The target is a HEAT repeat domain-containing protein from Cyanophyceae.

Target sequence: MNYPDWLSEVADLLADPESSARIGAAHAIAYSANEQGVPLLRLRAKIGDQPEVLSEYLAALLKLAPEQSLKFVASYLHAPQPQTQELVALVLGESRLPEVFDILRSWWEKTVNPELHSTGLLAIAMIRDDKSFEFLLSIIADGTGPEAKNAIAALRLYRHDRLLWQRIREASEKRGDSNLLKLIDRD

Starting binder: SPLKEFRKKLRSFSKIAKQNPESRKEALEELIEFVKKVIEKIKDSDPPLAPLFKGFLAYLESLAEQ

In silico complex, binder last:
Amino acid sequence: MNYPDWLSEVADLLADPESSARIGAAHAIAYSANEQGVPLLRLRAKIGDQPEVLSEYLAALLKLAPEQSLKFVASYLHAPQPQTQELVALVLGESRLPEVFDILRSWWEKTVNPELHSTGLLAIAMIRDDKSFEFLLSIIADGTGPEAKNAIAALRLYRHDRLLWQRIREASEKRGDSNLLKLIDRD
Amino acid sequence: SPLKEFRKKLRSFSKIAKQNPESRKEALEELIEFVKKVIEKIKDSDPPLAPLFKGFLAYLESLAEQ
């Protein structure tokens, strides 16, 4: 077909010692929409890389072949480095794939690291579906104080939606925590 | 090939950025302009490469915003 030389040359860039070349190659593969790049990106992710570079491979896979790649990408929520877990959670949230809410919620519920716990709520908010919004409201109403604060911070993505923001305020009022109301009114 | 030439330019940029961080912005701008010229050249002569180089351009422009 028209791309065999193209793919070979891109594979060379994915193996380049410069991280900017490897990231650029991942972006180019995703932009090309050529699914023949999927095996290359999966191989590069399995070899491993710096967390910021690895997350670009995973983001490119979800752009290029989202349903085929979701399970593979989600497996990195259990990577040993917390920075990798954090970046992968955000990659999943930005993808907005239907399965992502259940994946992120399950992972979040088992996470004890406070920074991952906070980033996980942001990633869930980025999905922008009804399940994610209702879950975050339930955290505001019934979660720990730190969890409720993190959920409000994540829901600032929605601050321009007056009806949704009123529901966020109502959940905080139900809880009776004046510190949460101060966060909601702080712009 | 345009990809081999791009690889050479990218390695030159990386060397400059590491050795002279104060020159990084200008070196990146030169690389961006090179890629724009490649896109213009290949849009008629090798159309399947254009989306690939547009992807490289998008990435390099995101670096310039940092």

Every structure and outcome described here was predicted by a model, and none was measured in an experiment.

The first mutant carried G55P, and its predicted binding was weaker than that of the starting design, which remained the template. G55, in the binder's third helix, had only grazed the target's H27, A28 and Y31. With proline there, the model could not place the binder reliably. Proline adds bulk and lacks the backbone NH that a helix uses for hydrogen bonding, so crowding or distortion may have been responsible.

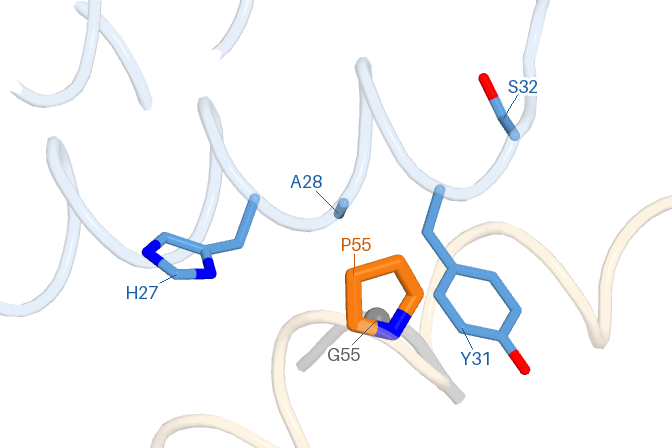
G55P laid onto the template's pose near target H27, A28, Y31 and S32, with the old residue gray, the new one orange and the target's residues blue. Dashes in these pictures mark polar contacts in a single prediction; only those that persist from model to model count as bonds in the text.

S14T, in the first helix, left predicted binding about the same. Serine had rested against the target's E18. Threonine kept that contact and added a hydrogen bond to the target's S20, but an exposed hydrogen bond often gains little because it replaces one with water. The template kept S14.

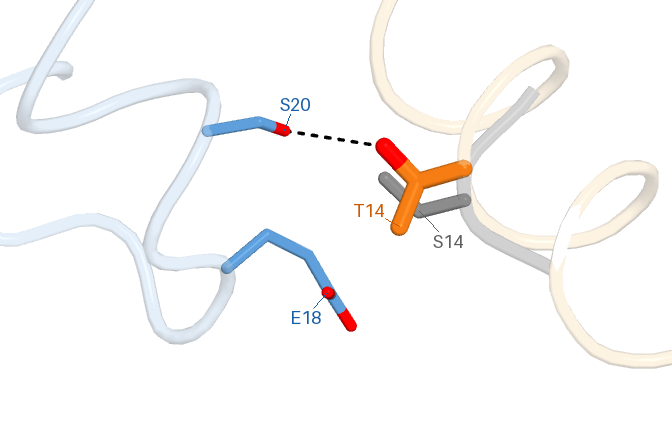
S14T beside target E18 and S20.

The L3Y mutant was less likely to bind, by the model, and was set aside. Leucine, near the start of the first helix, had packed against the target's E9. The tyrosine version gave no dependable pose, so its contacts could not explain the result.

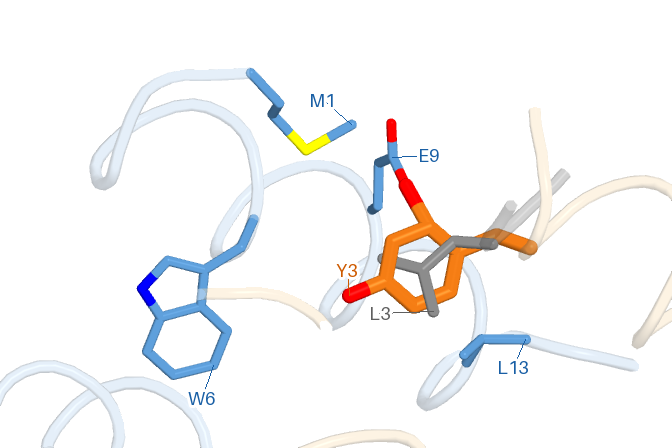
L3Y with target M1, W6, E9 and L13.

P48R made no appreciable difference to predicted binding. The proline, at the beginning of the third helix, had no lasting contact with the target. Arginine reached the target's Y3, lying against it and forming a hydrogen bond, though tethering a long side chain to a loop may have cost as much as it gained. P48 stayed.

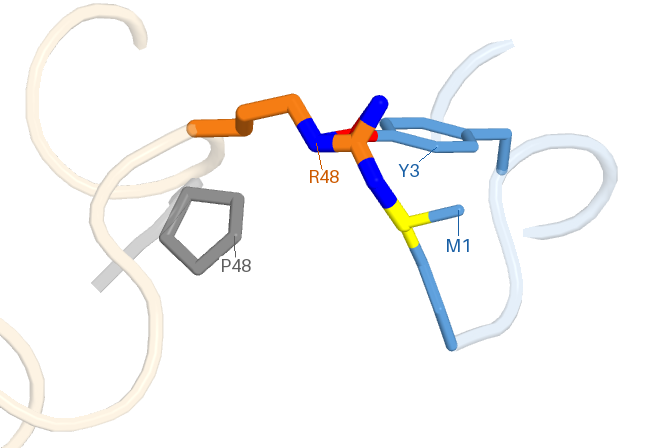
P48R near target M1 and Y3.

With Y59F, predicted binding became stronger, and this mutant became the template. In the third helix, phenylalanine covered the same target residues as tyrosine had: S20, I23, G24 and H27. Nearby, the binder's F56 gained contact with the target's A25. The ring appeared to be the useful part, and removing the hydroxyl may have spared the cost of partly burying a polar group.

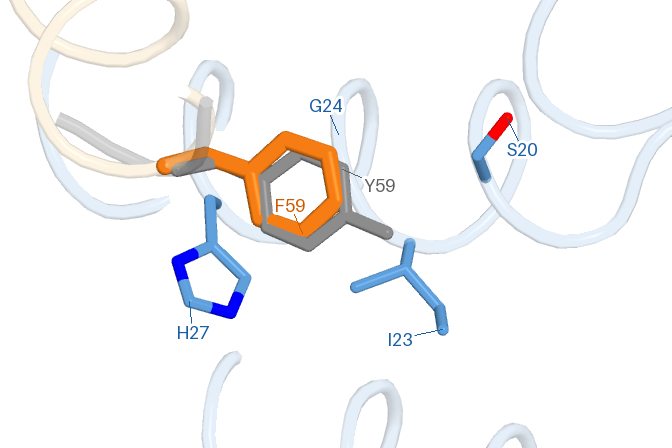
Y59F against target S20, I23, G24 and H27.

A58Q made the binder far more likely to bind, by the model, and was carried forward. Alanine at this third-helix position had made no consistent contact, whereas glutamine was long enough to lie against the target's Y31. Glutamine can cover an aromatic ring while leaving its polar end in water, which plausibly suited this edge of the interface.

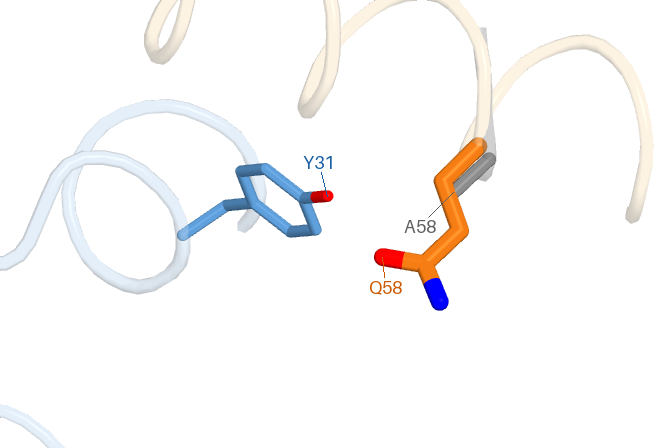
A58Q beside target Y31.

Predicted binding was much weaker after L3V, so leucine was retained. In the current template, L3 packed against the target's W6 as well as E9. The shorter valine reached only E9, and the binder's F56 also lost its contact with the target's A25. Valine is less comfortable in a helix too, but the lost reach to W6 suggested that this position needed a longer hydrophobic side chain.

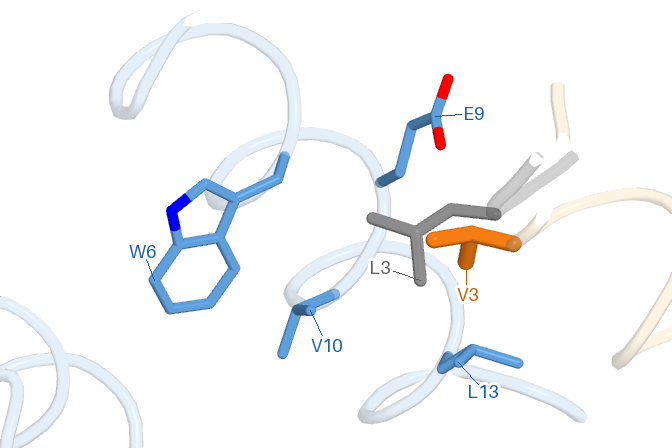
L3V with target W6, E9, V10 and L13.

G55F also left the binder much less likely to bind, by the model, and was dropped. Glycine had lightly brushed the target's A28 and Y31, and the phenylalanine mutant could not be positioned with confidence. Proline and phenylalanine differ greatly, yet both take up more space than glycine. A reasonable inference was that the two helices approached too closely here to admit either.

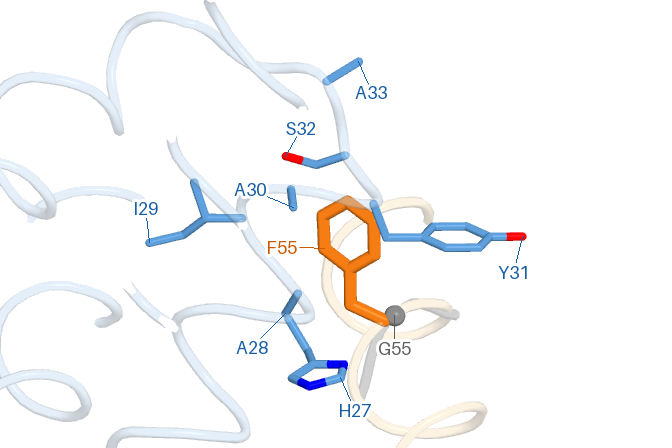
G55F laid onto the template's pose, facing the target stretch from H27 to A33.

The mutant with L10F had stronger predicted binding and took over as the template. Leucine, in the middle of the first helix, had touched the target's A21, and phenylalanine spread across both A21 and S20. These small target side chains probably left a shallow space that a broad ring filled more completely.

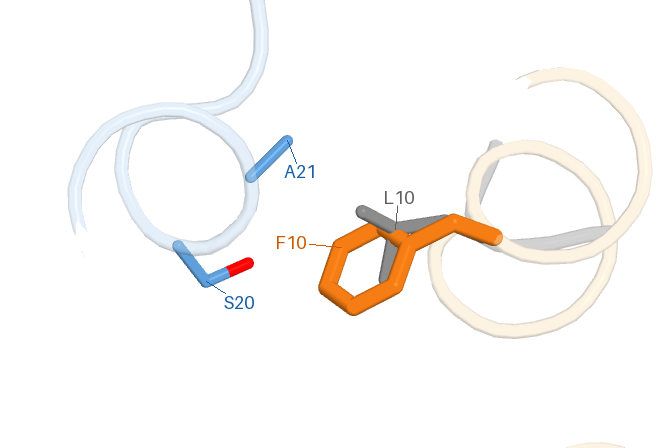
L10F against target S20 and A21.

L52F was roughly neutral for predicted binding. From the third helix, leucine had packed against the target's W6, V10, A28 and I29. Phenylalanine gave up W6 and picked up L13. Elsewhere, the binder's F59 gained contact with the target's S20, while its L3 lost the target's V10. The larger residue seemed to trade one hydrophobic contact for another, and the template kept L52.

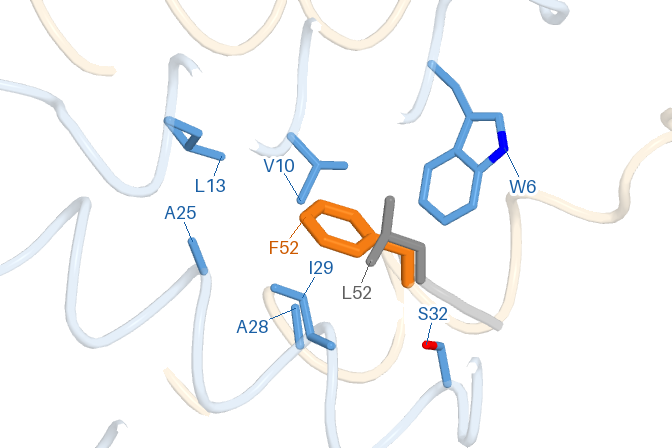
L52F among target W6, V10, L13, A25, A28, I29 and S32.

The next mutant combined K4R, F6Y and P51K, and was more likely to bind, by the model. In the first helix, K4 had simply packed against the target's E9, while arginine added a salt bridge to it. F6 had barely reached the target's L13, while tyrosine settled against it. In the third helix, P51 had contacted the target's S32, and lysine extended that contact to Y31.

Other contacts shifted too. The binder's R7 formed a salt bridge with the target's D12, its S45 made a backbone hydrogen bond to N2, and its D46 met M1, although its L52 lost V10. Better charge pairing and closer packing were both plausible contributions, but no change was tested alone, so none could be given the credit. All three entered the template.

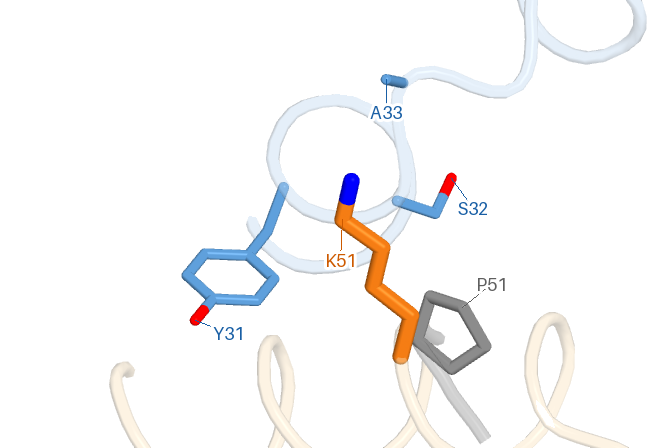
P51K beside target Y31, S32 and A33.

Predicted binding hardly moved with D46E. In the loop before the third helix, aspartate had packed against the target's M1 and N2 and hydrogen-bonded to the N2 backbone. The longer glutamate held no stable contact. The S45 hydrogen bond, the R7 salt bridge to D12 and the contact of the binder's S1 with the target's Y3 also disappeared, while the binder's L49 and L52 gained the target's W6. Either that packing compensated or the contacts with the target's N-terminus mattered little. D46 was kept.

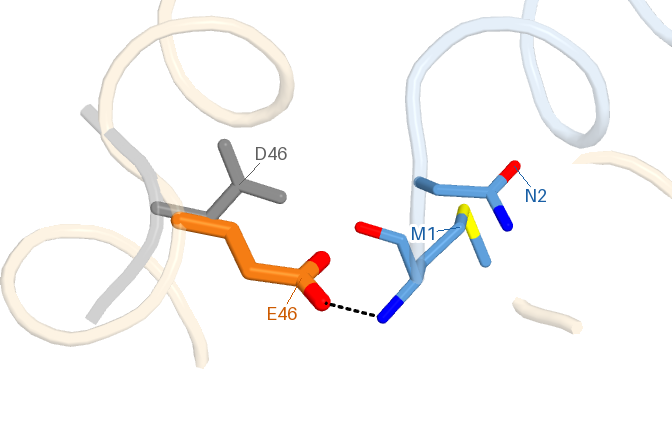
D46E near target M1 and N2.

F59M weakened predicted binding sharply and was not adopted. Methionine kept the target's G24 and H27 but lost S20 and I23, which phenylalanine had covered. The binder's L49 and L52 again gained W6, and contacts with the target's N-terminus were lost. Similar shifts had accompanied the neutral D46E, so the missing ring was the likelier cause.

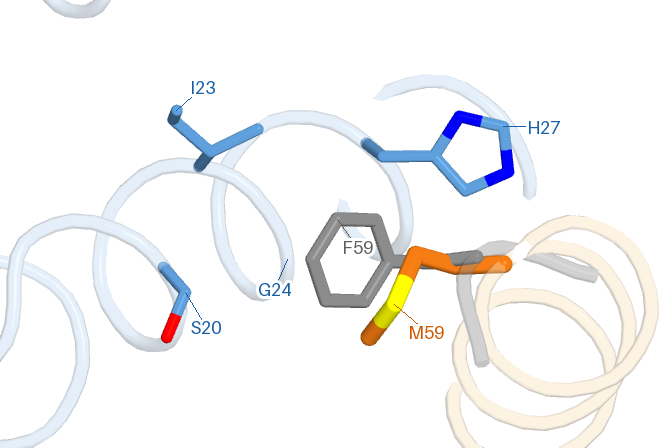
F59M with target S20, I23, G24 and H27.

For F59L, predicted binding was likewise far weaker, and the template was unchanged. Of the patch under phenylalanine, leucine touched only the target's H27. A new backbone hydrogen bond from the binder's G55 to H27, and W6 packing by L49 and L52, did not make up for it. The R7 salt bridge to D12 and some contacts with the target's N-terminus were lost as well. Hydrophobicity alone seemed insufficient: the target's G24 has no side chain, leaving a flat surface that only the aromatic residues had spanned.

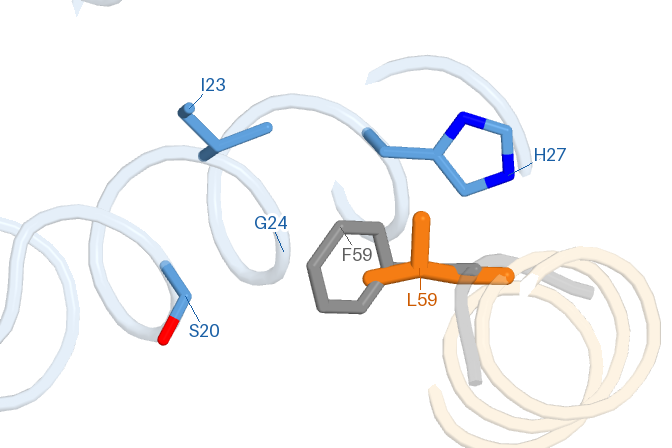
F59L with target S20, I23, G24 and H27.

The L3F mutant was about as likely to bind as the template, by the model, and did not replace it. Leucine had packed against the target's W6, E9 and V10, and phenylalanine exchanged V10 for Y3. The binder's D46 gained a hydrogen bond to the Y3 backbone, while S1 lost Y3, and D46 and L49 lost M1. Since a ring was tolerated, size alone was unlikely to explain the earlier tyrosine result. The hydroxyl may have mattered, although that mutant came from a different template.

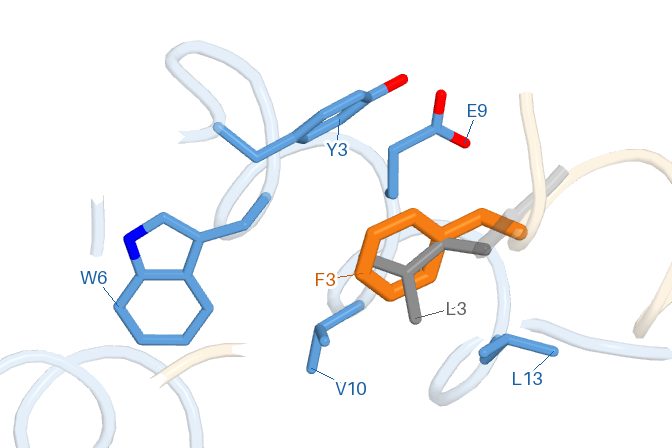
L3F with target Y3, W6, E9, V10 and L13.

The best design carried K4R, F6Y, L10F, P51K, A58Q and Y59F. Its predicted binding was far stronger than that of the starting binder, and its interface was modelled with confidence.

Final binder: SPLREYRKKFRSFSKIAKQNPESRKEALEELIEFVKKVIEKIKDSDPPLAKLFKGFLQFLESLAEQ

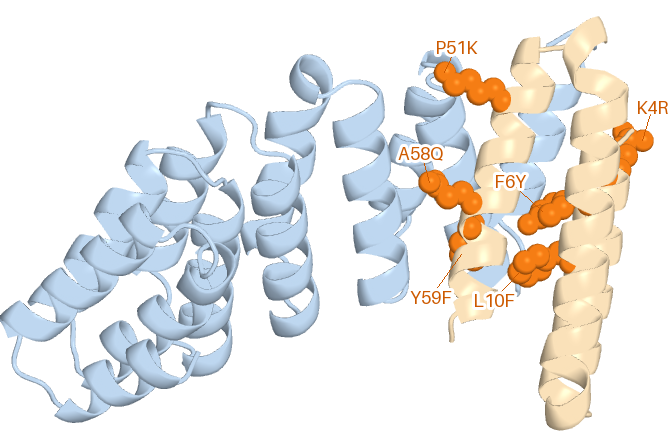
The final complex, with the target pale blue, the binder pale orange and the side chains that differ from the start shown as orange spheres.

Overall, the predictions favored a hydrophobic core, supplied by the binder's first and third helices, with broad rings over the target's small residues. Phenylalanine was preferred at binder position 59, across target S20, I23, G24 and H27, and at position 10, over S20 and A21. The binder's F56, never varied, covered target L13, G24, A25 and A28. Positions 3 and 52 accepted leucine or phenylalanine, and position 58 benefited from a glutamine that could reach target Y31.

Around this core, the binder's R4, R7, R11 and K18 paired with the target's acidic E9, D12, D16 and E18, though their individual worth was not established. The substitutions tried at binder positions 14, 46 and 48 made little difference. The predictions argued against proline or a bulky ring in place of G55, against valine or tyrosine at position 3, and most clearly against giving up the aromatic ring at position 59.